Q: The target is a transcriptional repressor from Acidobacteriota, or possibly one domain of it.

Its sequence is: MPIESGAFRRPLAQELISRGVRMTRRRRLLVEIIQGAERHPDAVSLWQRARAQDATLNKVTVYRTLGMLKRQGLVDELDLMHLEGEKHFYEARPTRDHIHLACIKCGRIQEFESSLFEKLKGQIERERRFRIEVVRVEAGGYCDRCQE

The starting design, an 86-residue minibinder, is: GVYVTVTDEDDGRIYQLRSEDGSREVNALAAQMENGRSEIPMMAGDDLFKAESDDEEELARLARRYLRAHGLDADDVEFVFVPPRQ

Co-folded model of the target and the binder:
Amino acid sequence: MPIESGAFRRPLAQELISRGVRMTRRRRLLVEIIQGAERHPDAVSLWQRARAQDATLNKVTVYRTLGMLKRQGLVDELDLMHLEGEKHFYEARPTRDHIHLACIKCGRIQEFESSLFEKLKGQIERERRFRIEVVRVEAGGYCDRCQE
Amino acid sequence: GVYVTVTDEDDGRIYQLRSEDGSREVNALAAQMENGRSEIPMMAGDDLFKAESDDEEELARLARRYLRAHGLDADDVEFVFVPPRQ
Repeated sequence: MPIESGAFRRPLAQELISRGVRMTRRRRLLVEIIQGAERHPDAVSLWQRARAQDATLNKVTVYRTLGMLKRQGLVDELDLMHLEGEKHFYEARPTRDHIHLACIKCGRIQEFESSLFEKLKGQIERERRFRIEVVRVEAGGYCDRCQE
Repeated sequence: GVYVTVTDEDDGRIYQLRSEDGSREVNALAAQMENGRSEIPMMAGDDLFKAESDDEEELARLARRYLRAHGLDADDVEFVFVPPRQ
């Protein structure tokens, strides 16, 4: 299933280095695949792509690396309304909140941003006296290619 | 019996545990995290088990339970949680 992303603009490897993360060859390999992918990889496809350069890479190492990237706030784990079962997909975290649009038919993922989203967040915070730290919105439907 | 292969990575120790007939396999990565807790992600095929704790004995008990659930008796295996490199 193809997944298109709003790519992380700064090199993710550079951001990790600035945070004091030691950049092993395996970490650089995985990070470059994630950031360079036109489609958001799931963990298995990430592992398969990485093995082209490192045939001894264990799948459990890939999952641990993804966990570290999530804890650093540099990667988002997406379930995409479970349109592909229980798979999780990974993208470099963008600088602004956005909505992921998943095509039910072809699986294409698009990203959407709007200032109305910030207004909605503000309304929620005022009406509930709740400070929002993170928000994820996913919508399923049909892309322009998959509409009649 | 189980066959155990231990591999050290830069930031963790991998235990590959296999049944004698090779039909069952679990891979476990034991490591300490930068936040002072430890973790032991484990995989059997496509099944993923994750746990983290500041109590490494608890993690070892959970790991052995996961292994038994997958037909692997690893009571004699000592899981060493490797600290992160400087």

What is the site like?

A: It is mostly helical and rich in positive charge. The target's helices present R26, R27, K59, R64 and R71 alongside V60, T61, Y63, G67 and M68, and its loops add V21, R22, T24 and N58. The structures and binding changes described here are computational predictions, not observations. Each candidate carries substitutions in the binder and is compared with the parent, the best design up to that point.

Q: How does M43L rate: does it help, hurt or make no difference?

A: It is predicted to hurt badly. M43, on the binder's fourth strand, lies against target K59, V60 and Y63, and with leucine there the complex cannot be modelled reliably. Leucine is also hydrophobic, though branched and less flexible, but the contacts do not show what goes amiss.

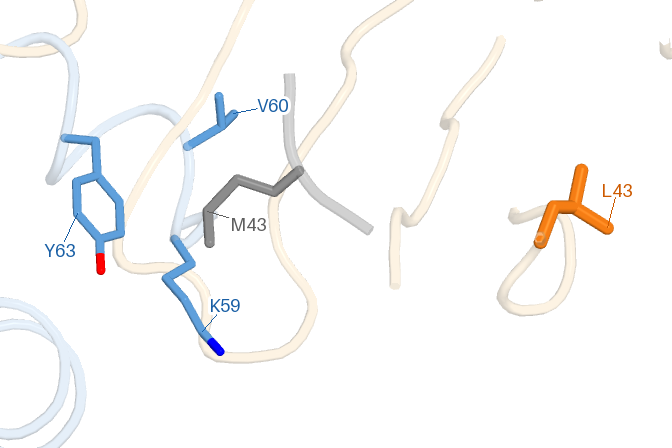
M43L is overlaid on the parent's pose near target K59, V60 and Y63, with the old side chain gray, the new one orange and target residues blue. Here and below, any dashes link polar atoms that lie close in one sampled model; the text counts only contacts that most of the models share.

Q: Is the P41Y candidate an improvement over the parent?

A: Yes, a predicted improvement. Proline, on the fourth strand, touches target V60, whereas tyrosine rests against target Y63 and R64. An aromatic ring offers a broad face to both another ring and an arginine, which may explain the gain. P41Y is carried forward.

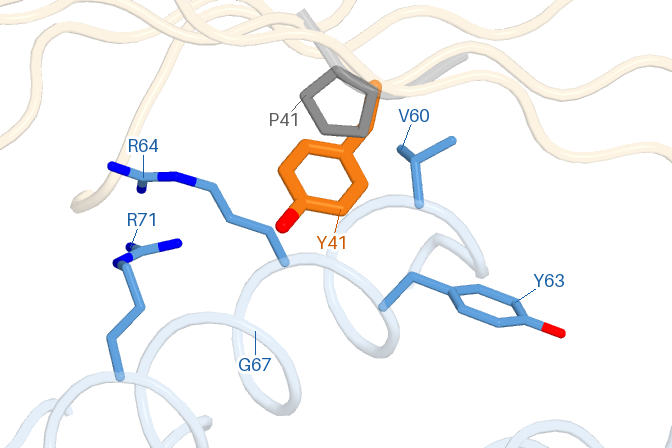
P41Y is shown with target V60, Y63, R64, G67 and R71.

Q: Does E39P make this a weaker binder?

A: Yes, it is predicted to be far weaker. E39, also on the fourth strand, lies along target R64 and forms salt bridges with it and R71. The proline candidate has no dependable bound structure. Proline removes the charge and a backbone hydrogen-bond donor, so both the pairing and the strand may suffer.

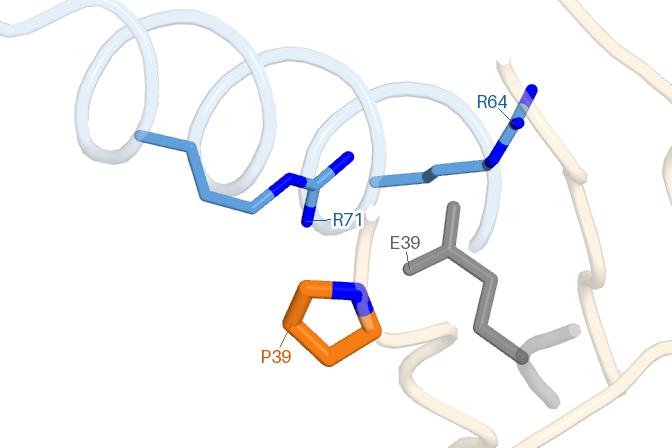
E39P is overlaid on the parent's pose beside target R64 and R71.

Q: I'm curious whether Y41D leaves the target bound more firmly.

A: No, less firmly, by prediction. Aspartate keeps contact with target R64 and adds a salt bridge to it, while binder L29 gains a backbone hydrogen bond to the same arginine. The contact with target Y63 disappears, however, suggesting that the ring is worth more here than a charge pair.

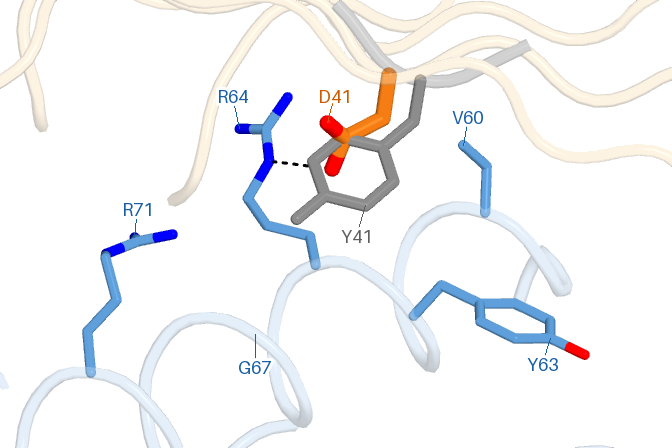
Y41D appears among target V60, Y63, R64, G67 and R71.

Q: What should E9Y with D11A do to complex formation?

A: It is predicted to be strongly disfavoured. On the first strand, E9 makes a salt bridge with target R26 and a hydrogen bond to target T61; tyrosine merely leans on both. In the following loop, alanine loses D11's salt bridge to target R27 but keeps the backbone hydrogen bond to target R64. Lost charge pairing is a likely cause, though the pair does not reveal each substitution's share.

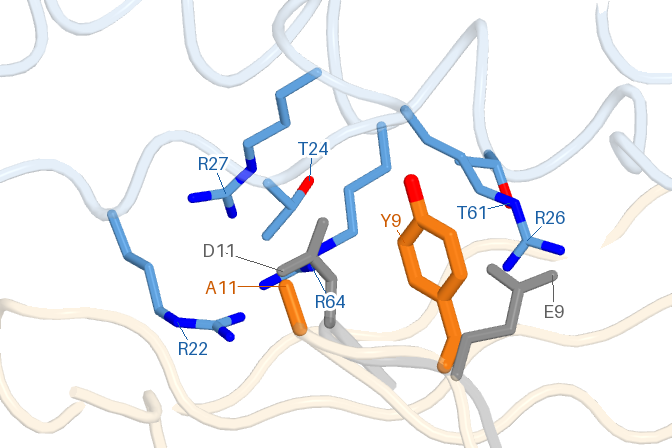
E9Y and D11A are shown with target R22, T24, R26, R27, T61 and R64.

Q: Is E39Y helpful, harmful or neutral?

A: Very harmful, according to the model, which finds no trustworthy placement for the binder. Tyrosine cannot replace glutamate's salt bridges to target R64 and R71, and its bulk may be hard to accommodate.

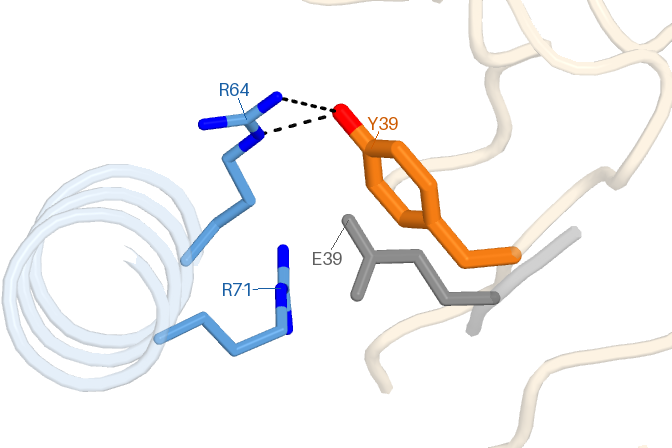
E39Y appears beside target R64 and R71.

Q: Does L29Q with E39L improve on the parent?

A: No, it is a large predicted step backward. L29, on the third strand, nestles against target V60, T61 and R64, and glutamine loses the T61 contact. Leucine at 39 only grazes the arginines that glutamate pairs with. Either loss could matter, and new contacts from binder D11 to target T24 do not compensate.

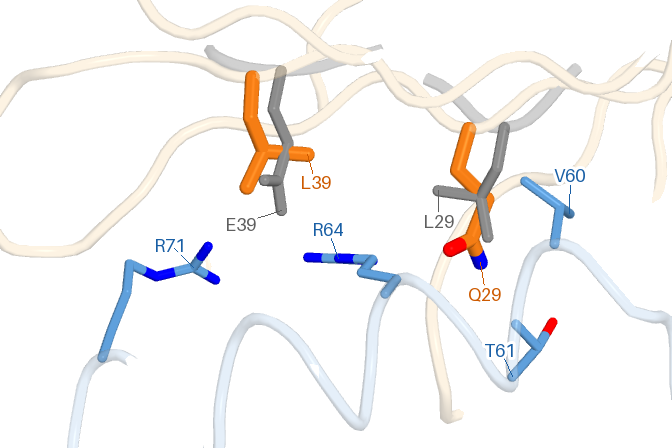
L29Q and E39L are shown with target V60, T61, R64 and R71.

Q: Does L48Y weaken binding?

A: Yes, weaker binding is expected. On the fifth strand, both leucine and tyrosine rest against target Y63, and binder D10 even gains a salt bridge to target R22. The contacts do not explain the decline.

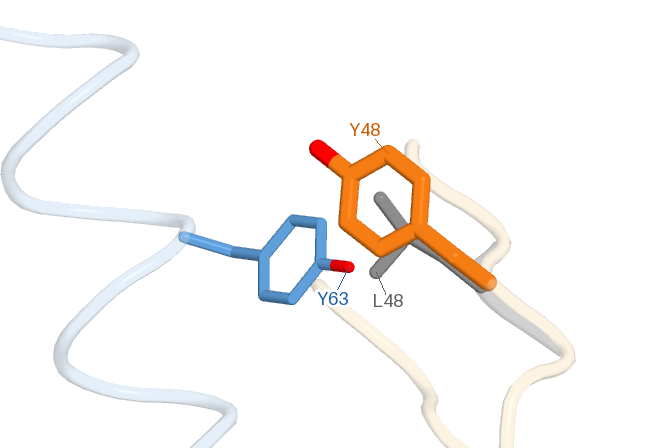
L48Y appears next to target Y63.

Q: Is the target held more firmly with Y41R?

A: No, far less firmly in the prediction, with no reliable bound arrangement. The ring lying against target Y63 and R64 gives way to a positive side chain, which this arginine-rich surface probably repels.

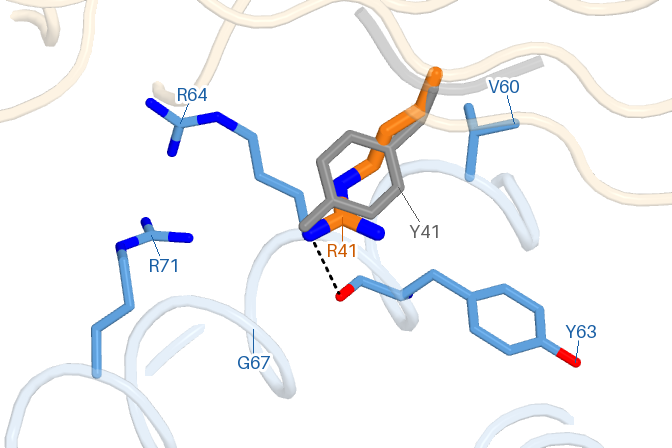
Y41R is shown with target V60, Y63, R64, G67 and R71.

Q: What is the forecast for complex formation with E39I?

A: It is predicted to be disfavoured. Isoleucine hardly reaches target R64 and R71, so the salt bridges go, and binder L29 loses touch with target T61. The penalty is milder than with proline or tyrosine, perhaps because isoleucine suits a strand, but every replacement so far points to a need for the charge.

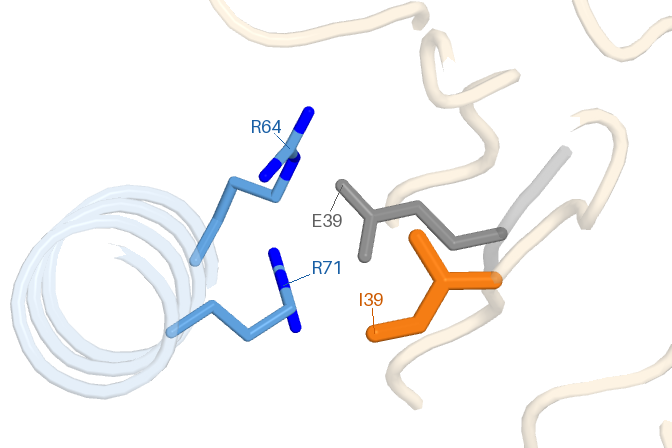
E39I appears beside target R64 and R71.

Q: How would you rate M33W?

A: It is predicted to hurt. M33, on the third strand, only brushes target R71, while tryptophan settles against it. Rings often pair well with arginine, so the contacts leave this loss unexplained. Added contact need not mean a better design.

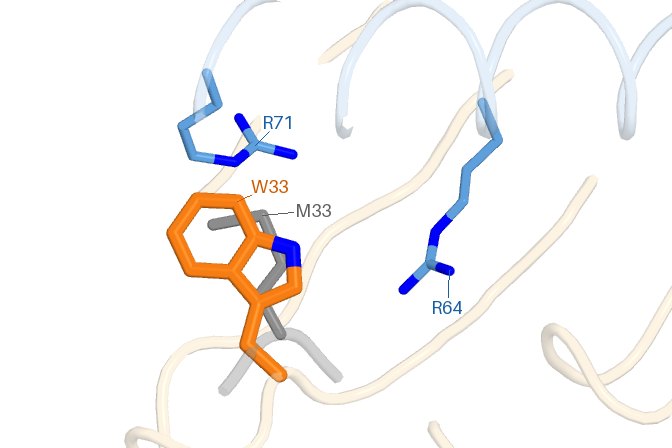
M33W is shown with target R64 and R71.

Q: Is the candidate with I14N and Y41I an improvement?

A: No, it is modelled as a major setback. I14, on the second strand, meets target N58 and V60, whereas asparagine just skims V60 and T61. Isoleucine at 41 touches target V60, Y63 and R64, but binder E39 no longer lies snugly along R64. The cost may come from losing hydrophobic contact at 14, the ring at 41, or both.

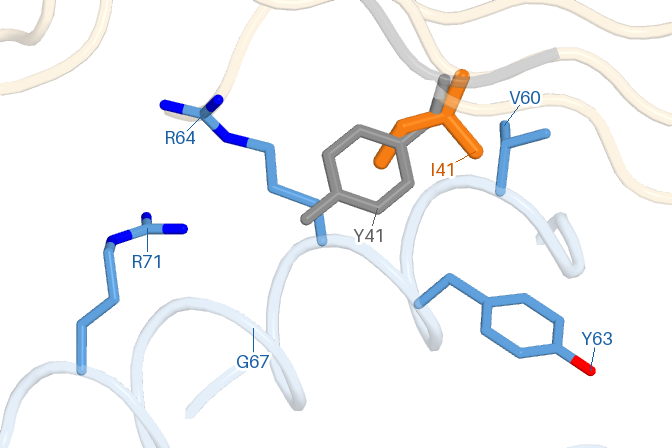
Y41I appears among target V60, Y63, R64, G67 and R71.

Q: Does I14L make the binder weaker?

A: No, it is predicted to bind more strongly. Leucine stays against target N58 but leaves V60. Elsewhere, binder E9 gains close contact with target T61, and binder N27 loses its hydrogen bond to target N58. This mixed exchange gives no clear reason, though leucine's shape may let its neighbours settle better. I14L joins P41Y in the parent.

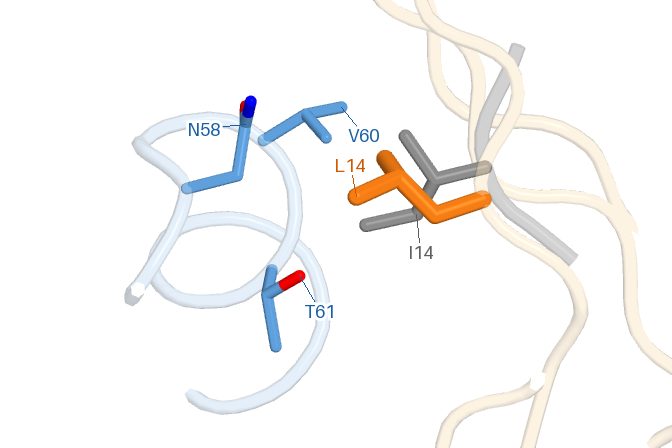
I14L is shown with target N58, V60 and T61.

Q: I wonder whether Y41D with R85P gives a firmer hold.

A: No, the computed hold is looser. Aspartate again trades the ring's contacts for a salt bridge to target R64. In a loop near the binder's end, proline keeps R85's contact with target R22 while removing a positive charge close to it. Any relief from repulsion seems too small to offset losing the tyrosine.

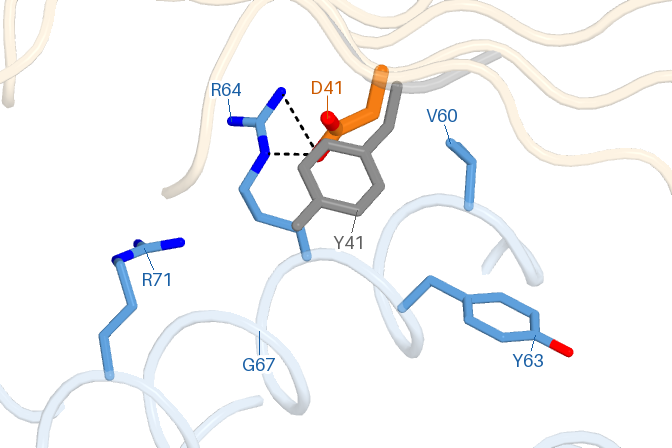
Y41D is drawn with target V60, Y63, R64, G67 and R71.

Q: How should A31G with M43L affect complex formation?

A: It is predicted to be favoured. Position 31, on the third strand, scarcely meets target R64 as either alanine or glycine, and leucine at 43 keeps methionine's contacts with target K59, V60 and Y63. The gains lie elsewhere: binder N27 reaches target V60, and binder E34 forms a salt bridge with target R71.

M43L alone fares very poorly in the starting design, so its effect appears to depend on context. Glycine might allow a small adjustment, but P41Y and I14L are also present now, and neither new substitution can take sole credit. Both are carried forward.

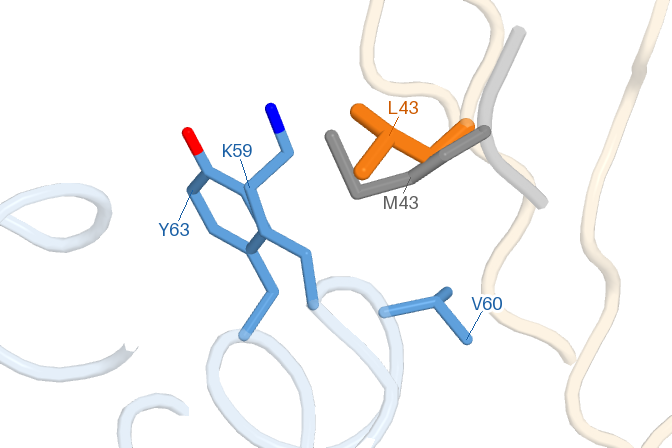
M43L is shown with target K59, V60 and Y63.

Q: Does D11N with Q32E help, hurt or neither?

A: It is predicted to be about neutral. Asparagine gives up the salt bridge to target R27 but still lies against it, and both positions keep their backbone hydrogen bonds to target R64. The new acid at 32, on the third strand, preserves the overall charge, which might cushion the loss. The parent stays as it is.

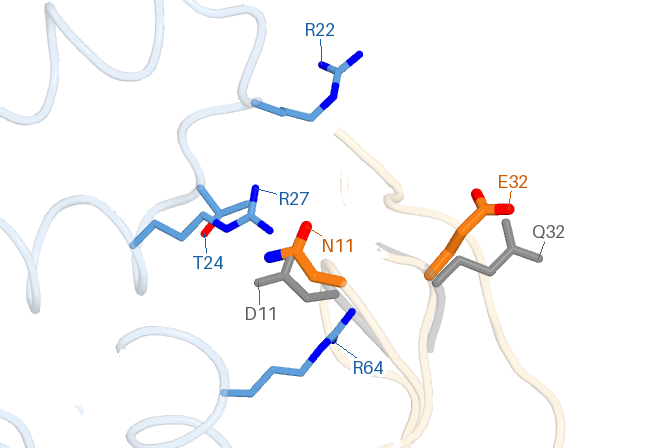
D11N and Q32E appear with target R22, T24, R27 and R64.

Q: Is D10V an advance on the parent?

A: No, it is a predicted step backward. Valine keeps this loop position in touch with target T24 but loses the backbone hydrogen bond to target R22. A branched, uncharged residue may shift the loop and reduce its attraction to the nearby arginines.

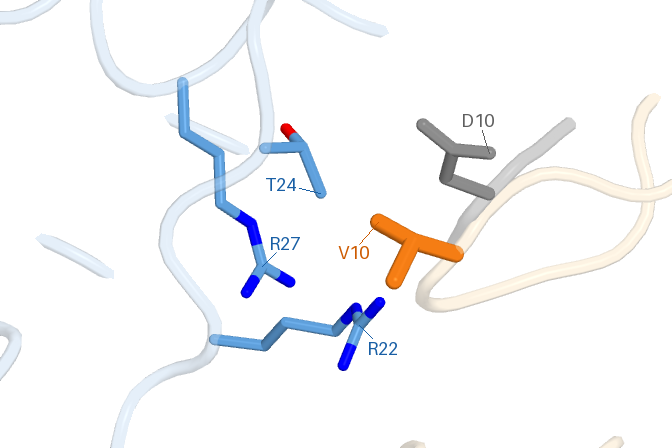
D10V is shown with target R22, T24 and R27.

Q: Do D11A and L43I together weaken binding?

A: Yes, the computed binding is weaker. Alanine loses the salt bridge to target R27, and isoleucine keeps target K59 and Y63 but loses V60. Binder G45 gains a backbone hydrogen bond to target K59, while binder E9, D10 and N27 each give up an interaction. This suggests a broader shift that cannot be assigned to either substitution alone.

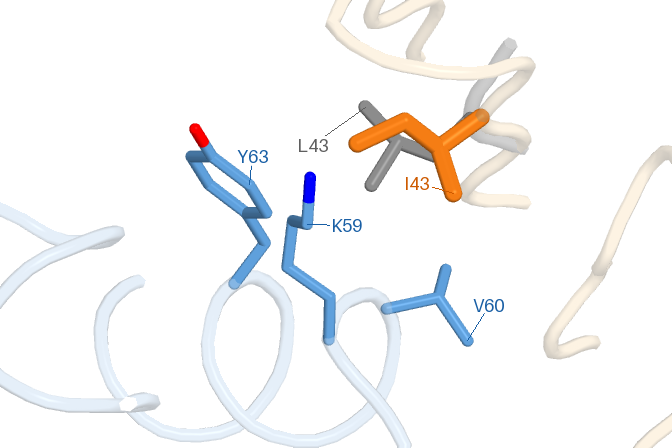
L43I appears with target K59, V60 and Y63.

Q: Which design comes out best overall?

A: The one carrying I14L, A31G, P41Y and M43L. It is predicted to bind far better than the start, and its interface is modelled with confidence.

Its sequence is: GVYVTVTDEDDGRLYQLRSEDGSREVNALAGQMENGRSEIYMLAGDDLFKAESDDEEELARLARRYLRAHGLDADDVEFVFVPPRQ

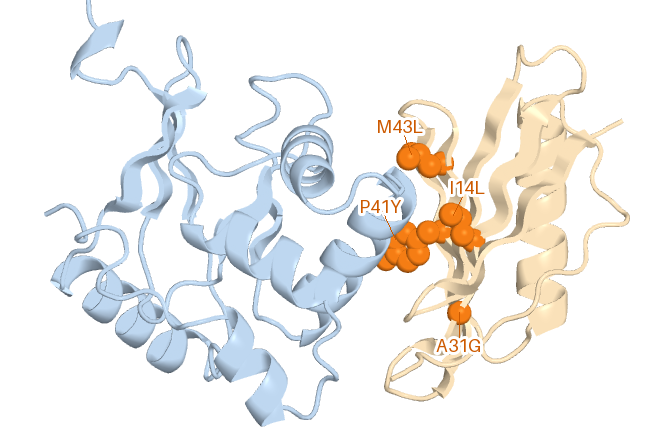
The whole final complex shows the target in pale blue and the binder in pale orange, with side chains that differ from the start as orange spheres.

Q: What does this target want from a binder?

A: The predictions favour a hydrophobic centre surrounded by acids. In the centre, binder L29, Y41, L43 and L48 cover the target's stretch from K59 to R64. Tyrosine is the best residue tried at 41, spanning target Y63 and R64. Leucine is preferred to isoleucine at 14 and to tyrosine at 48, while at 43 it does well only alongside the other retained substitutions.

Around that centre, binder E39 pairs with target R64 and R71 and is the clearest case for a negative charge. Binder E9, D11, E34 and D46 pair with target R26, R27, R71 and K59 respectively, and binder D10 meets target R22 and T24. Position 11 tolerates asparagine, at least together with Q32E.

The predictions argue against removing the acid at 39, putting either charge at 41, swapping the acids at 9 to 11 for hydrophobic residues, or adding aromatic bulk at 33 or 48.